# Mutational analysis of a minibinder against a ribosomal subunit interface protein

The target was a ribosomal subunit interface protein from the Parcubacteria group, or possibly one domain of it.

Target sequence: MDIRIKTTDYSMPLEVADYLDQRIAAVEKLLSDDAATARCEVEVGRAAGHSQQGDVWRAEFIVIREGERSVAVATGESVNAAIDLAKDEILQQLRKNKGRNQTLAKRLGGRFKKWTRLGE

Starting design, a 69-residue minibinder: EVVFRDEEGEEIIEADEPFPTFAQAFEAGDELARRLKERYGPDYEASIFVYRNAETGAIRFSVVVRRRQ

Predicted complex (target, then binder):
Amino acid sequence: MDIRIKTTDYSMPLEVADYLDQRIAAVEKLLSDDAATARCEVEVGRAAGHSQQGDVWRAEFIVIREGERSVAVATGESVNAAIDLAKDEILQQLRKNKGRNQTLAKRLGGRFKKWTRLGE
Amino acid sequence: EVVFRDEEGEEIIEADEPFPTFAQAFEAGDELARRLKERYGPDYEASIFVYRNAETGAIRFSVVVRRRQ
Repeated sequence: MDIRIKTTDYSMPLEVADYLDQRIAAVEKLLSDDAATARCEVEVGRAAGHSQQGDVWRAEFIVIREGERSVAVATGESVNAAIDLAKDEILQQLRKNKGRNQTLAKRLGGRFKKWTRLGE
Repeated sequence: EVVFRDEEGEEIIEADEPFPTFAQAFEAGDELARRLKERYGPDYEASIFVYRNAETGAIRFSVVVRRRQ
């Protein structure tokens, strides 16, 4: 499975990076055979401060497979809590969808890929 | 390290070599992001992107510096 992780103005501690790695591995296991052609994108950082109450951390998982795009967002009191909540939600969505073909236009999460690496 | 700007004026810096873990890639990306934020000042944010290629398992990072929205 291709993996992309983004942080903005956040220095991810070693323990959090390992914690996140384990959660991404759980997503890969659920995808099973689909994982070879899937992409998992994760964003971790502080939640927007002006409209959010109580929960200061945000995590987002995006899973792209066979023209299907699943998105889960969660906030939490800690970075690991946000990661766990978003991971649980993305797993629930992926189980519900069972890898069905989508009639909507196929989408790659490509805005990051088009300018960071050429020819690989 | 490769430095370039995209068509939107963002500075993108990519690591030349892969890393064995996400944690090590983020550690290196954090150091670069810190230096860039000092250079550009508080009006700019730095994003770290860490990638793992499915076929090779190679882990790389890039840092993108852009003006805050």

The site comprised the target's N-terminal strand (Asp2 to Thr8), the following loop (Asp9 to Met12) and a helical face from Leu14 to Glu28. The binder's third strand paired with the target strand through backbone hydrogen bonds, while its first helix lay against neighbouring side chains. All structures and effects on binding described here were computed, not measured. Each variant was made from, and compared with, the current lead, initially the starting design. All mutations were in the binder.

## p.Phe49Val/p.Arg52Asp

In the binder's third strand, Phe49 touched target Lys6, while Arg52 lay against target Ile3 and formed a salt bridge with Glu28. Replacing both was expected to reduce affinity. The pose shifted, and Val49 reached target Arg4 as well as Lys6, but Asp52 kept only its backbone bond to Ile3. Losing the salt bridge probably contributed, although neither mutation was tested alone.

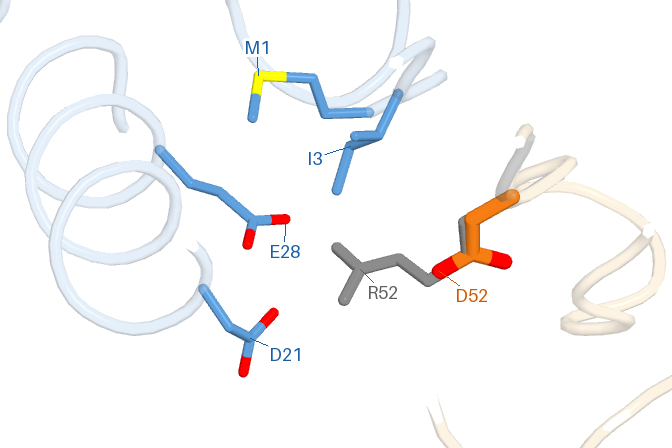
p.Arg52Asp near target Met1, Ile3, Asp21 and Glu28, with the old side chain gray, the new one orange and target residues blue. Only one of the repeated predictions is pictured each time, with dashes for its possible hydrogen bonds; some don't hold up in repeat predictions, and the text doesn't count them.

## p.Ile48Tyr

Ile48, in the same strand, made a backbone hydrogen bond with target Thr7. Tyrosine here was expected to hurt binding. It kept that bond and reached target Tyr10, and contacts appeared with the target's C-terminal end. However, binder Phe26 lost Thr7, and binder Lys37 and Ala46 each lost an interaction with Asp9, suggesting that the bulky ring disturbed the surrounding fit.

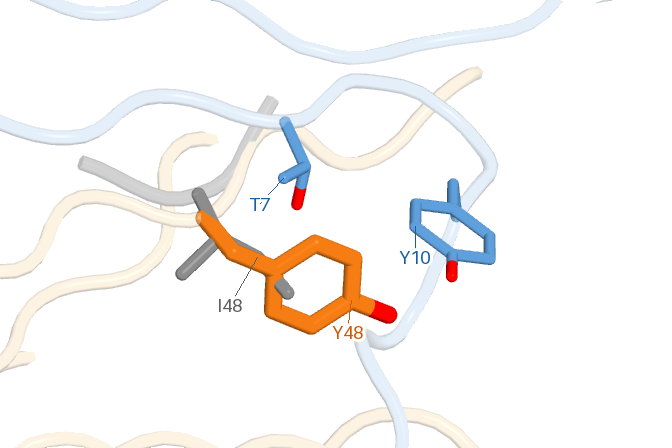
p.Ile48Tyr with target Thr7 and Tyr10.

## p.Arg60Gly

Arg60, in the binder's fourth strand, only grazed target Glu120. Removing its side chain left predicted affinity essentially unchanged. Glycine made no lasting target contact, so the original encounter apparently mattered little.

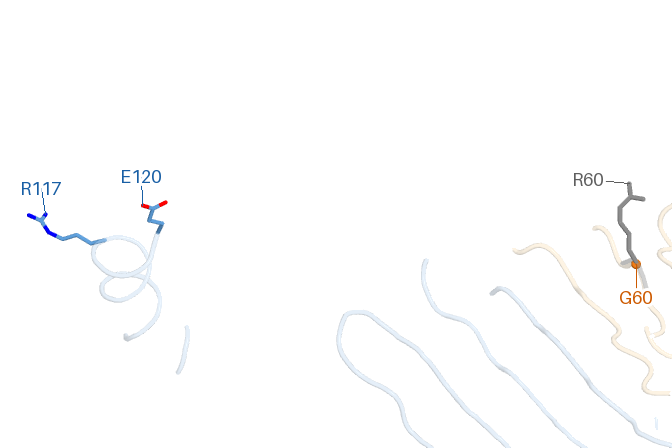
p.Arg60Gly with target Arg117 and Glu120.

## p.Phe49Ile

This mutation exchanged the ring resting on target Lys6 for a branched aliphatic group. It was expected neither to help nor to hurt. Ile49 retained Lys6 and added target Leu118, while binder Ser47 also met Lys6. Aromaticity therefore seemed dispensable.

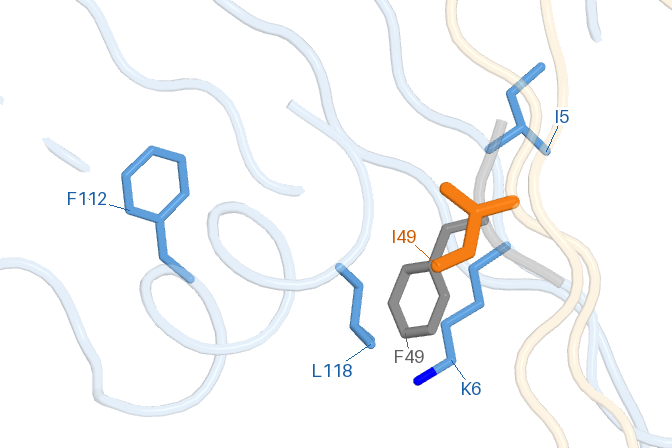
p.Phe49Ile with target Ile5, Lys6, Phe112 and Leu118.

## p.Glu14Gln

The binder's second strand brushed target Arg117 through Glu14. Neutralising this residue had no appreciable predicted effect. Gln14 had no persistent partner, consistent with a peripheral position.

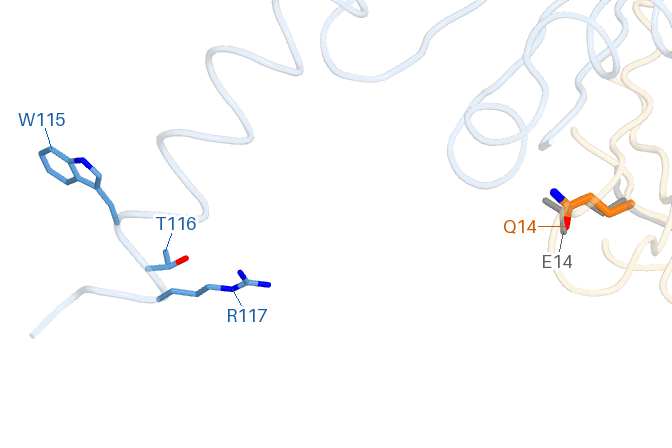
p.Glu14Gln with target Trp115, Thr116 and Arg117.

## p.Ala54Ser

Ala54, in a binder loop, touched target Met1 and Asp2 and bonded to Asp2 through its backbone. With serine, affinity was expected to stay about the same. The hydroxyl added a hydrogen bond to Asp2, perhaps merely replacing one to water.

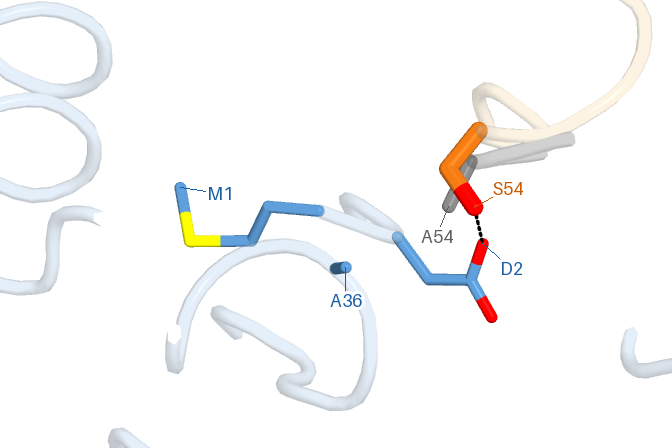
p.Ala54Ser with target Met1, Asp2 and Ala36.

## p.Tyr51Gln

Binder Tyr51 lay against target Arg4 in the paired strands. Substituting glutamine made little difference to predicted binding. The contact persisted, suggesting that it did not require a ring.

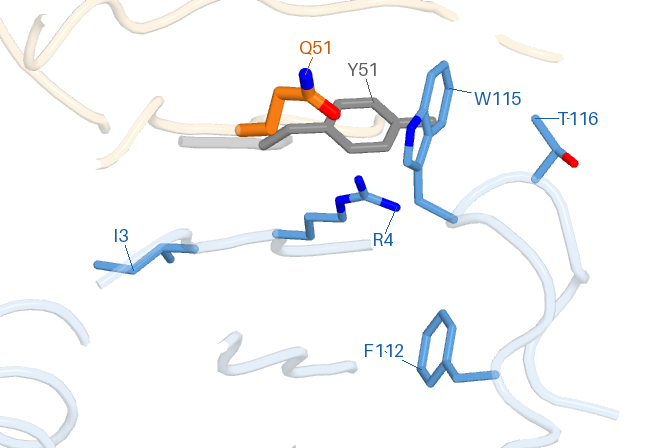
p.Tyr51Gln with target Ile3, Arg4, Phe112, Trp115 and Thr116.

## p.Ala54Phe/p.Arg60Leu

Hydrophobic residues replaced Ala54, beside target Met1 and Asp2, and Arg60, marginally in reach of target Glu120. The expected effect was neutral. Phe54 extended to target Ala36, while Leu60 made no stable contact. Both positions appeared permissive, as in their single mutations.

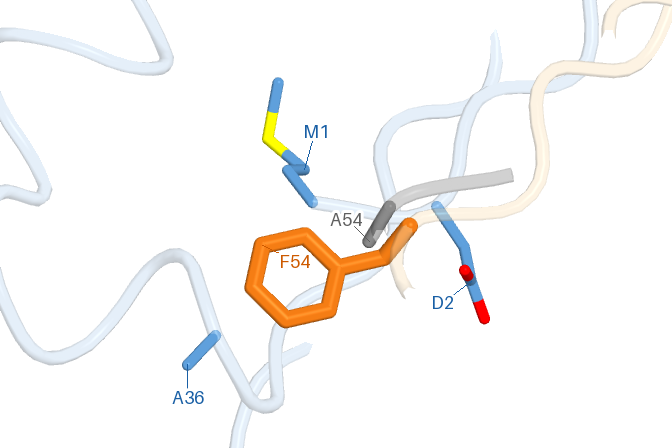
p.Ala54Phe with target Met1, Asp2 and Ala36.

## p.Ile13Val/p.Tyr51Glu

Ile13, in the binder's second strand, had no regular target partner, whereas Tyr51 touched target Arg4. Mutating them together was expected to enhance affinity, and this variant became the current lead. Val13 still made no steady contact, and Glu51 remained against Arg4. Since neutral glutamine had brought no gain, attraction between opposite charges was a plausible explanation, but a contribution from Val13 could not be excluded.

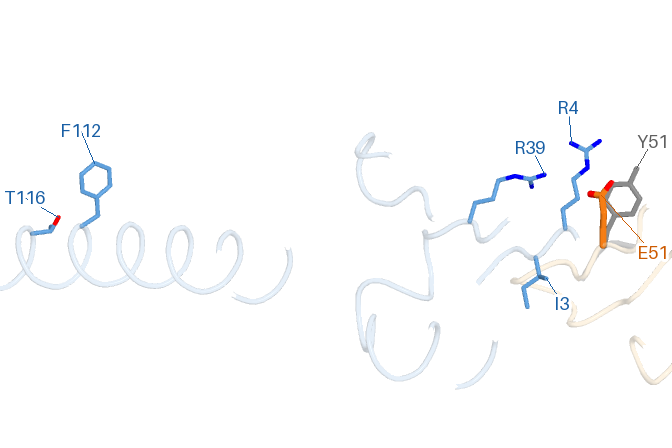
p.Tyr51Glu with target Ile3, Arg4, Arg39, Phe112 and Thr116.

## p.Ala23Val

Ala23, in the binder's first helix, sat against target Leu14. Enlarging it to valine was expected to hurt, although Val23 additionally touched target Ala17 and Asp18. The branched side chain may have crowded the two helices, and valine also favours helical structure less than alanine does.

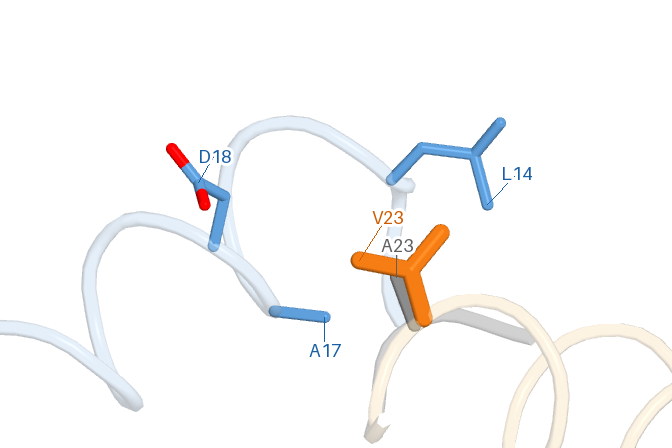
p.Ala23Val with target Leu14, Ala17 and Asp18.

## p.Phe49Arg

In the current lead, Phe49 contacted both target Arg4 and Lys6. A reduction in affinity was expected with arginine. Arg49 lost Arg4 and brought its positive charge close to Lys6, so repulsion probably explained why it fared worse than isoleucine had.

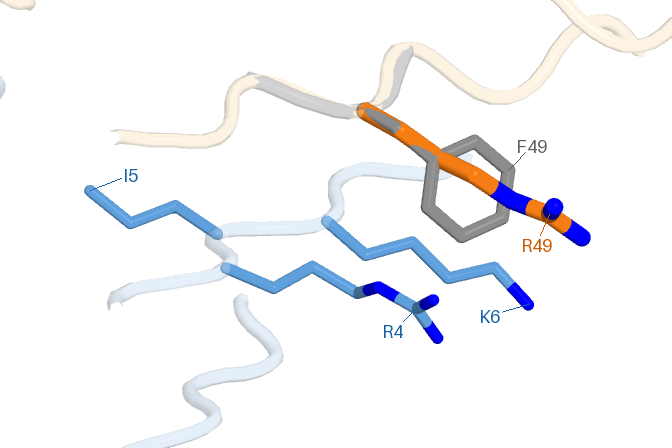
p.Phe49Arg with target Arg4, Ile5 and Lys6.

## p.Ile48Gln/p.Arg52Met

This variant altered Ile48, backbone-bonded to target Thr7, and Arg52, which engaged target Ile3 and Glu28. It was expected to reduce affinity greatly. Both backbone bonds survived and Met52 still lay against Ile3, but the salt bridge disappeared. Binder Ala23 and Phe26 also lost Leu14 and Thr7, respectively. The missing charge and a loosened helix could both have contributed.

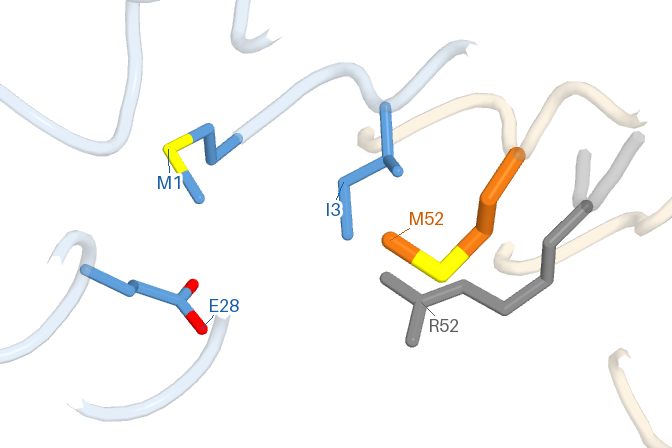
p.Arg52Met with target Met1, Ile3 and Glu28.

## p.Phe22Leu/p.Ile48Glu

From the binder's first helix, Phe22 covered target Ile3, Ile5 and Asp21, while Ile48 paired with target Thr7. The double substitution was expected to hurt. Leu22 no longer reached Ile3, and binder Asp30 lost its hydrogen bond to Ser11, although Glu48 preserved the backbone pairing. Poorer hydrophobic coverage or the new charge might have been responsible.

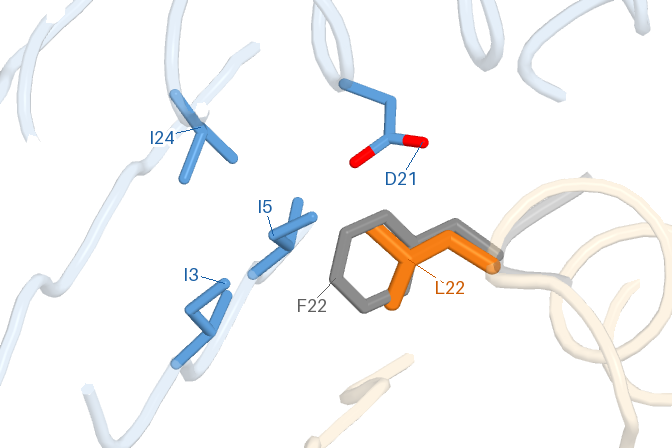
p.Phe22Leu with target Ile3, Ile5, Asp21 and Ile24.

## p.Phe26Arg/p.Ile48Tyr

Helical Phe26, which rested on target Ile5, Thr7 and Met12, was mutated alongside Ile48, the backbone partner of Thr7. A large loss of affinity was expected. Arg26 abandoned the ring's partners for target Ala17 and a salt bridge with Asp21, while binder Ala23 lost Leu14 and Glu45 lost Thr8. Tyr48 alone had been less damaging in the starting design, suggesting that the ion pair was a poor substitute for hydrophobic contact.

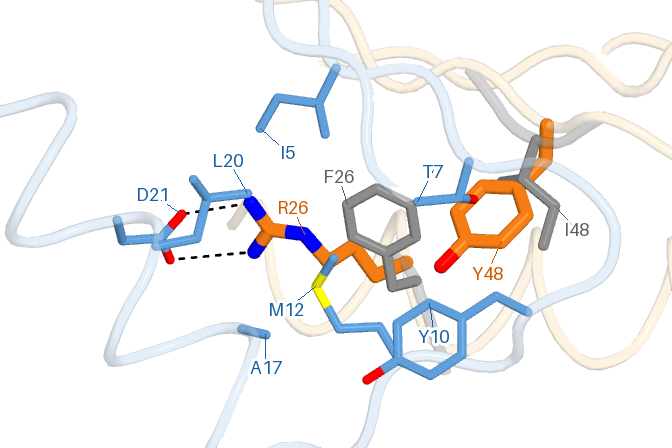
p.Phe26Arg/p.Ile48Tyr with target Ile5, Thr7, Tyr10, Met12, Ala17, Leu20 and Asp21.

## p.Arg68Asp

Near the binder's C-terminus, Arg68 formed a salt bridge with target Asp9. Reversing its charge was expected to reduce affinity. Asp68 held no target contact, consistent with a preference for positive charge around Asp9.

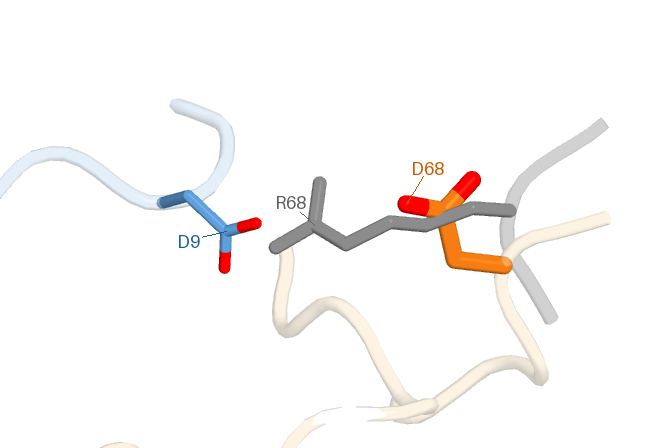
p.Arg68Asp with target Asp9.

## p.Asp30Asn

Asp30, in the binder's first helix, touched and hydrogen-bonded to target Ser11. The corresponding amide was expected to help, and this variant became the current lead. Asn30 stayed against Ser11 but bonded instead to the backbone of target Met12. A neutral group of the same size may have fitted this loop at a lower cost in shedding water.

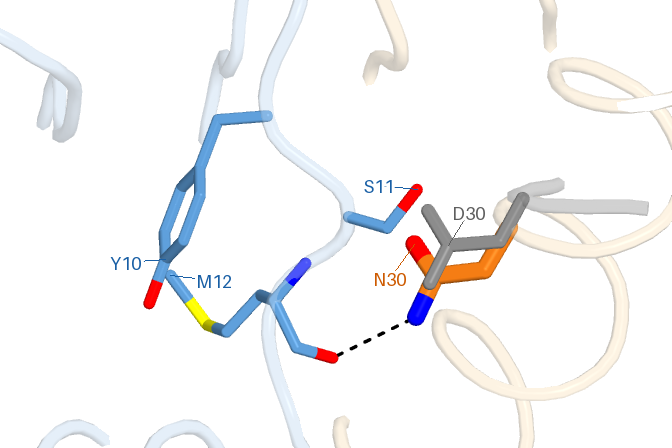
p.Asp30Asn with target Tyr10, Ser11 and Met12.

## p.Asn30Glu/p.Phe49Gln

Here the mutations replaced Asn30, which engaged target Ser11 and Met12, and Phe49, which spanned target Arg4 and Lys6. Together they were expected to hurt severely. Glu30 bonded to both Ser11 and the Met12 backbone, while Gln49 retained only Lys6. These contacts hardly explained so large a decline; restored charge at position 30 and lost hydrophobicity at 49 were both candidates.

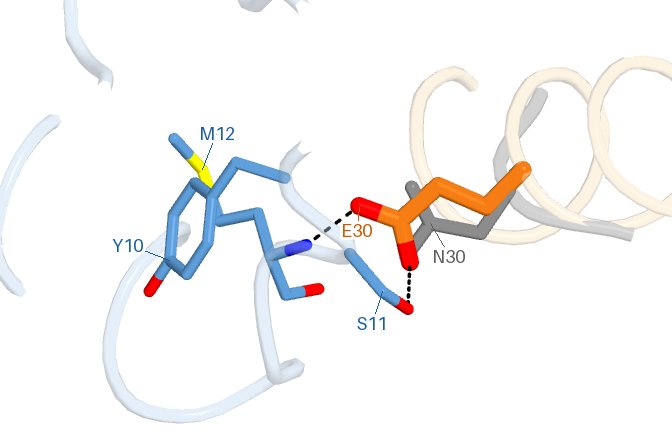
p.Asn30Glu with target Tyr10, Ser11 and Met12.

## p.Ala23Leu/p.Asn53Leu

Leucine replaced both Ala23, against target Leu14, and Asn53, which lightly touched target Asp2. Affinity was expected to fall. Leu53 remained marginal, Leu23 added target Ala17, and binder Glu51 gained a salt bridge with Arg39. However, binder Phe26 lost Thr7, and Arg52 lost a bond to the Met1 backbone. Crowding at position 23 would fit the valine result, although Leu53 was not tested separately.

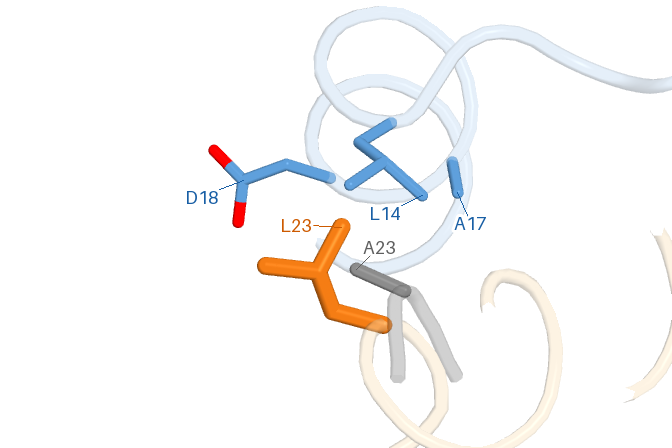
p.Ala23Leu with target Leu14, Ala17 and Asp18.

## p.Asn30Gln/p.Glu45Lys

Asn30 engaged target Ser11 and Met12, while Glu45, in the third strand, touched target Thr8 near the like charge of Asp9. Changing both was expected to reduce affinity. Gln30 kept the bond to the Met12 backbone and also lay against that residue, and Lys45 retained Thr8 without the charge conflict. The contacts thus offered no clear explanation.

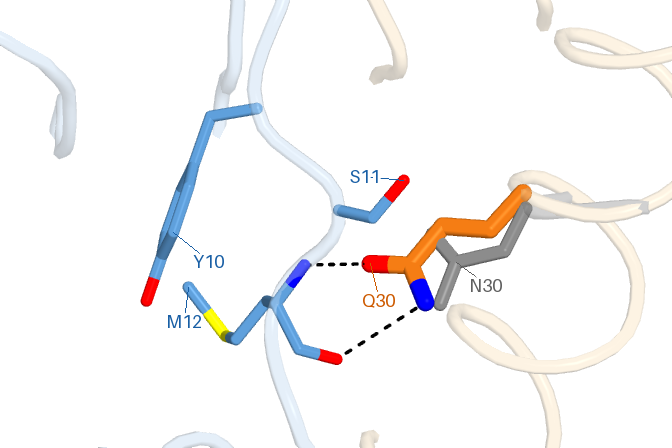
p.Asn30Gln with target Tyr10, Ser11 and Met12, showing the old binder superimposed on the new pose.

## The final design

The best design overall was p.Ile13Val/p.Asp30Asn/p.Tyr51Glu, which was expected to bind more strongly than the starting design.

Final sequence: EVVFRDEEGEEIVEADEPFPTFAQAFEAGNELARRLKERYGPDYEASIFVERNAETGAIRFSVVVRRRQ

Its interface was predicted with confidence and included a salt bridge between binder Glu51 and target Arg4.

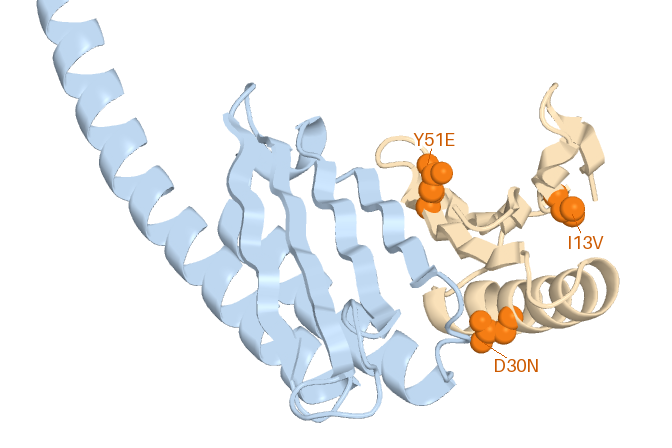
The final complex, with the target pale blue, the binder pale orange and side chains differing from the start as orange spheres.

## What the target wants from a binder

The predictions favoured a strand pairing with target Ile3, Ile5, Thr7 and Asp9 through binder positions 52, 50, 48 and 46. Beside it, they favoured Phe22 and Phe26 over the patch around target Ile3, Ile5 and Met12, a small Ala23 against Leu14, and Ile48. Hydrophobic phenylalanine or isoleucine suited position 49, against target Lys6, and the short, neutral Asn30 suited the Ser11–Met12 loop.

Complementary charges lined the interface: binder Arg68 and Lys37 met Asp9, Arg52 met Glu28, and Glu51 met Arg4. Of these, only Arg68 was mutated alone, and Phe22 and Phe26 were likewise changed only in combination. Binder positions 14, 54 and 60 tolerated the substitutions tried.

The predictions argued against enlarging position 23, placing tyrosine or polar residues at 48, trading Phe26 for a charged residue, and setting like charges at 49 or 68. Extra contacts alone did not reliably improve expected affinity.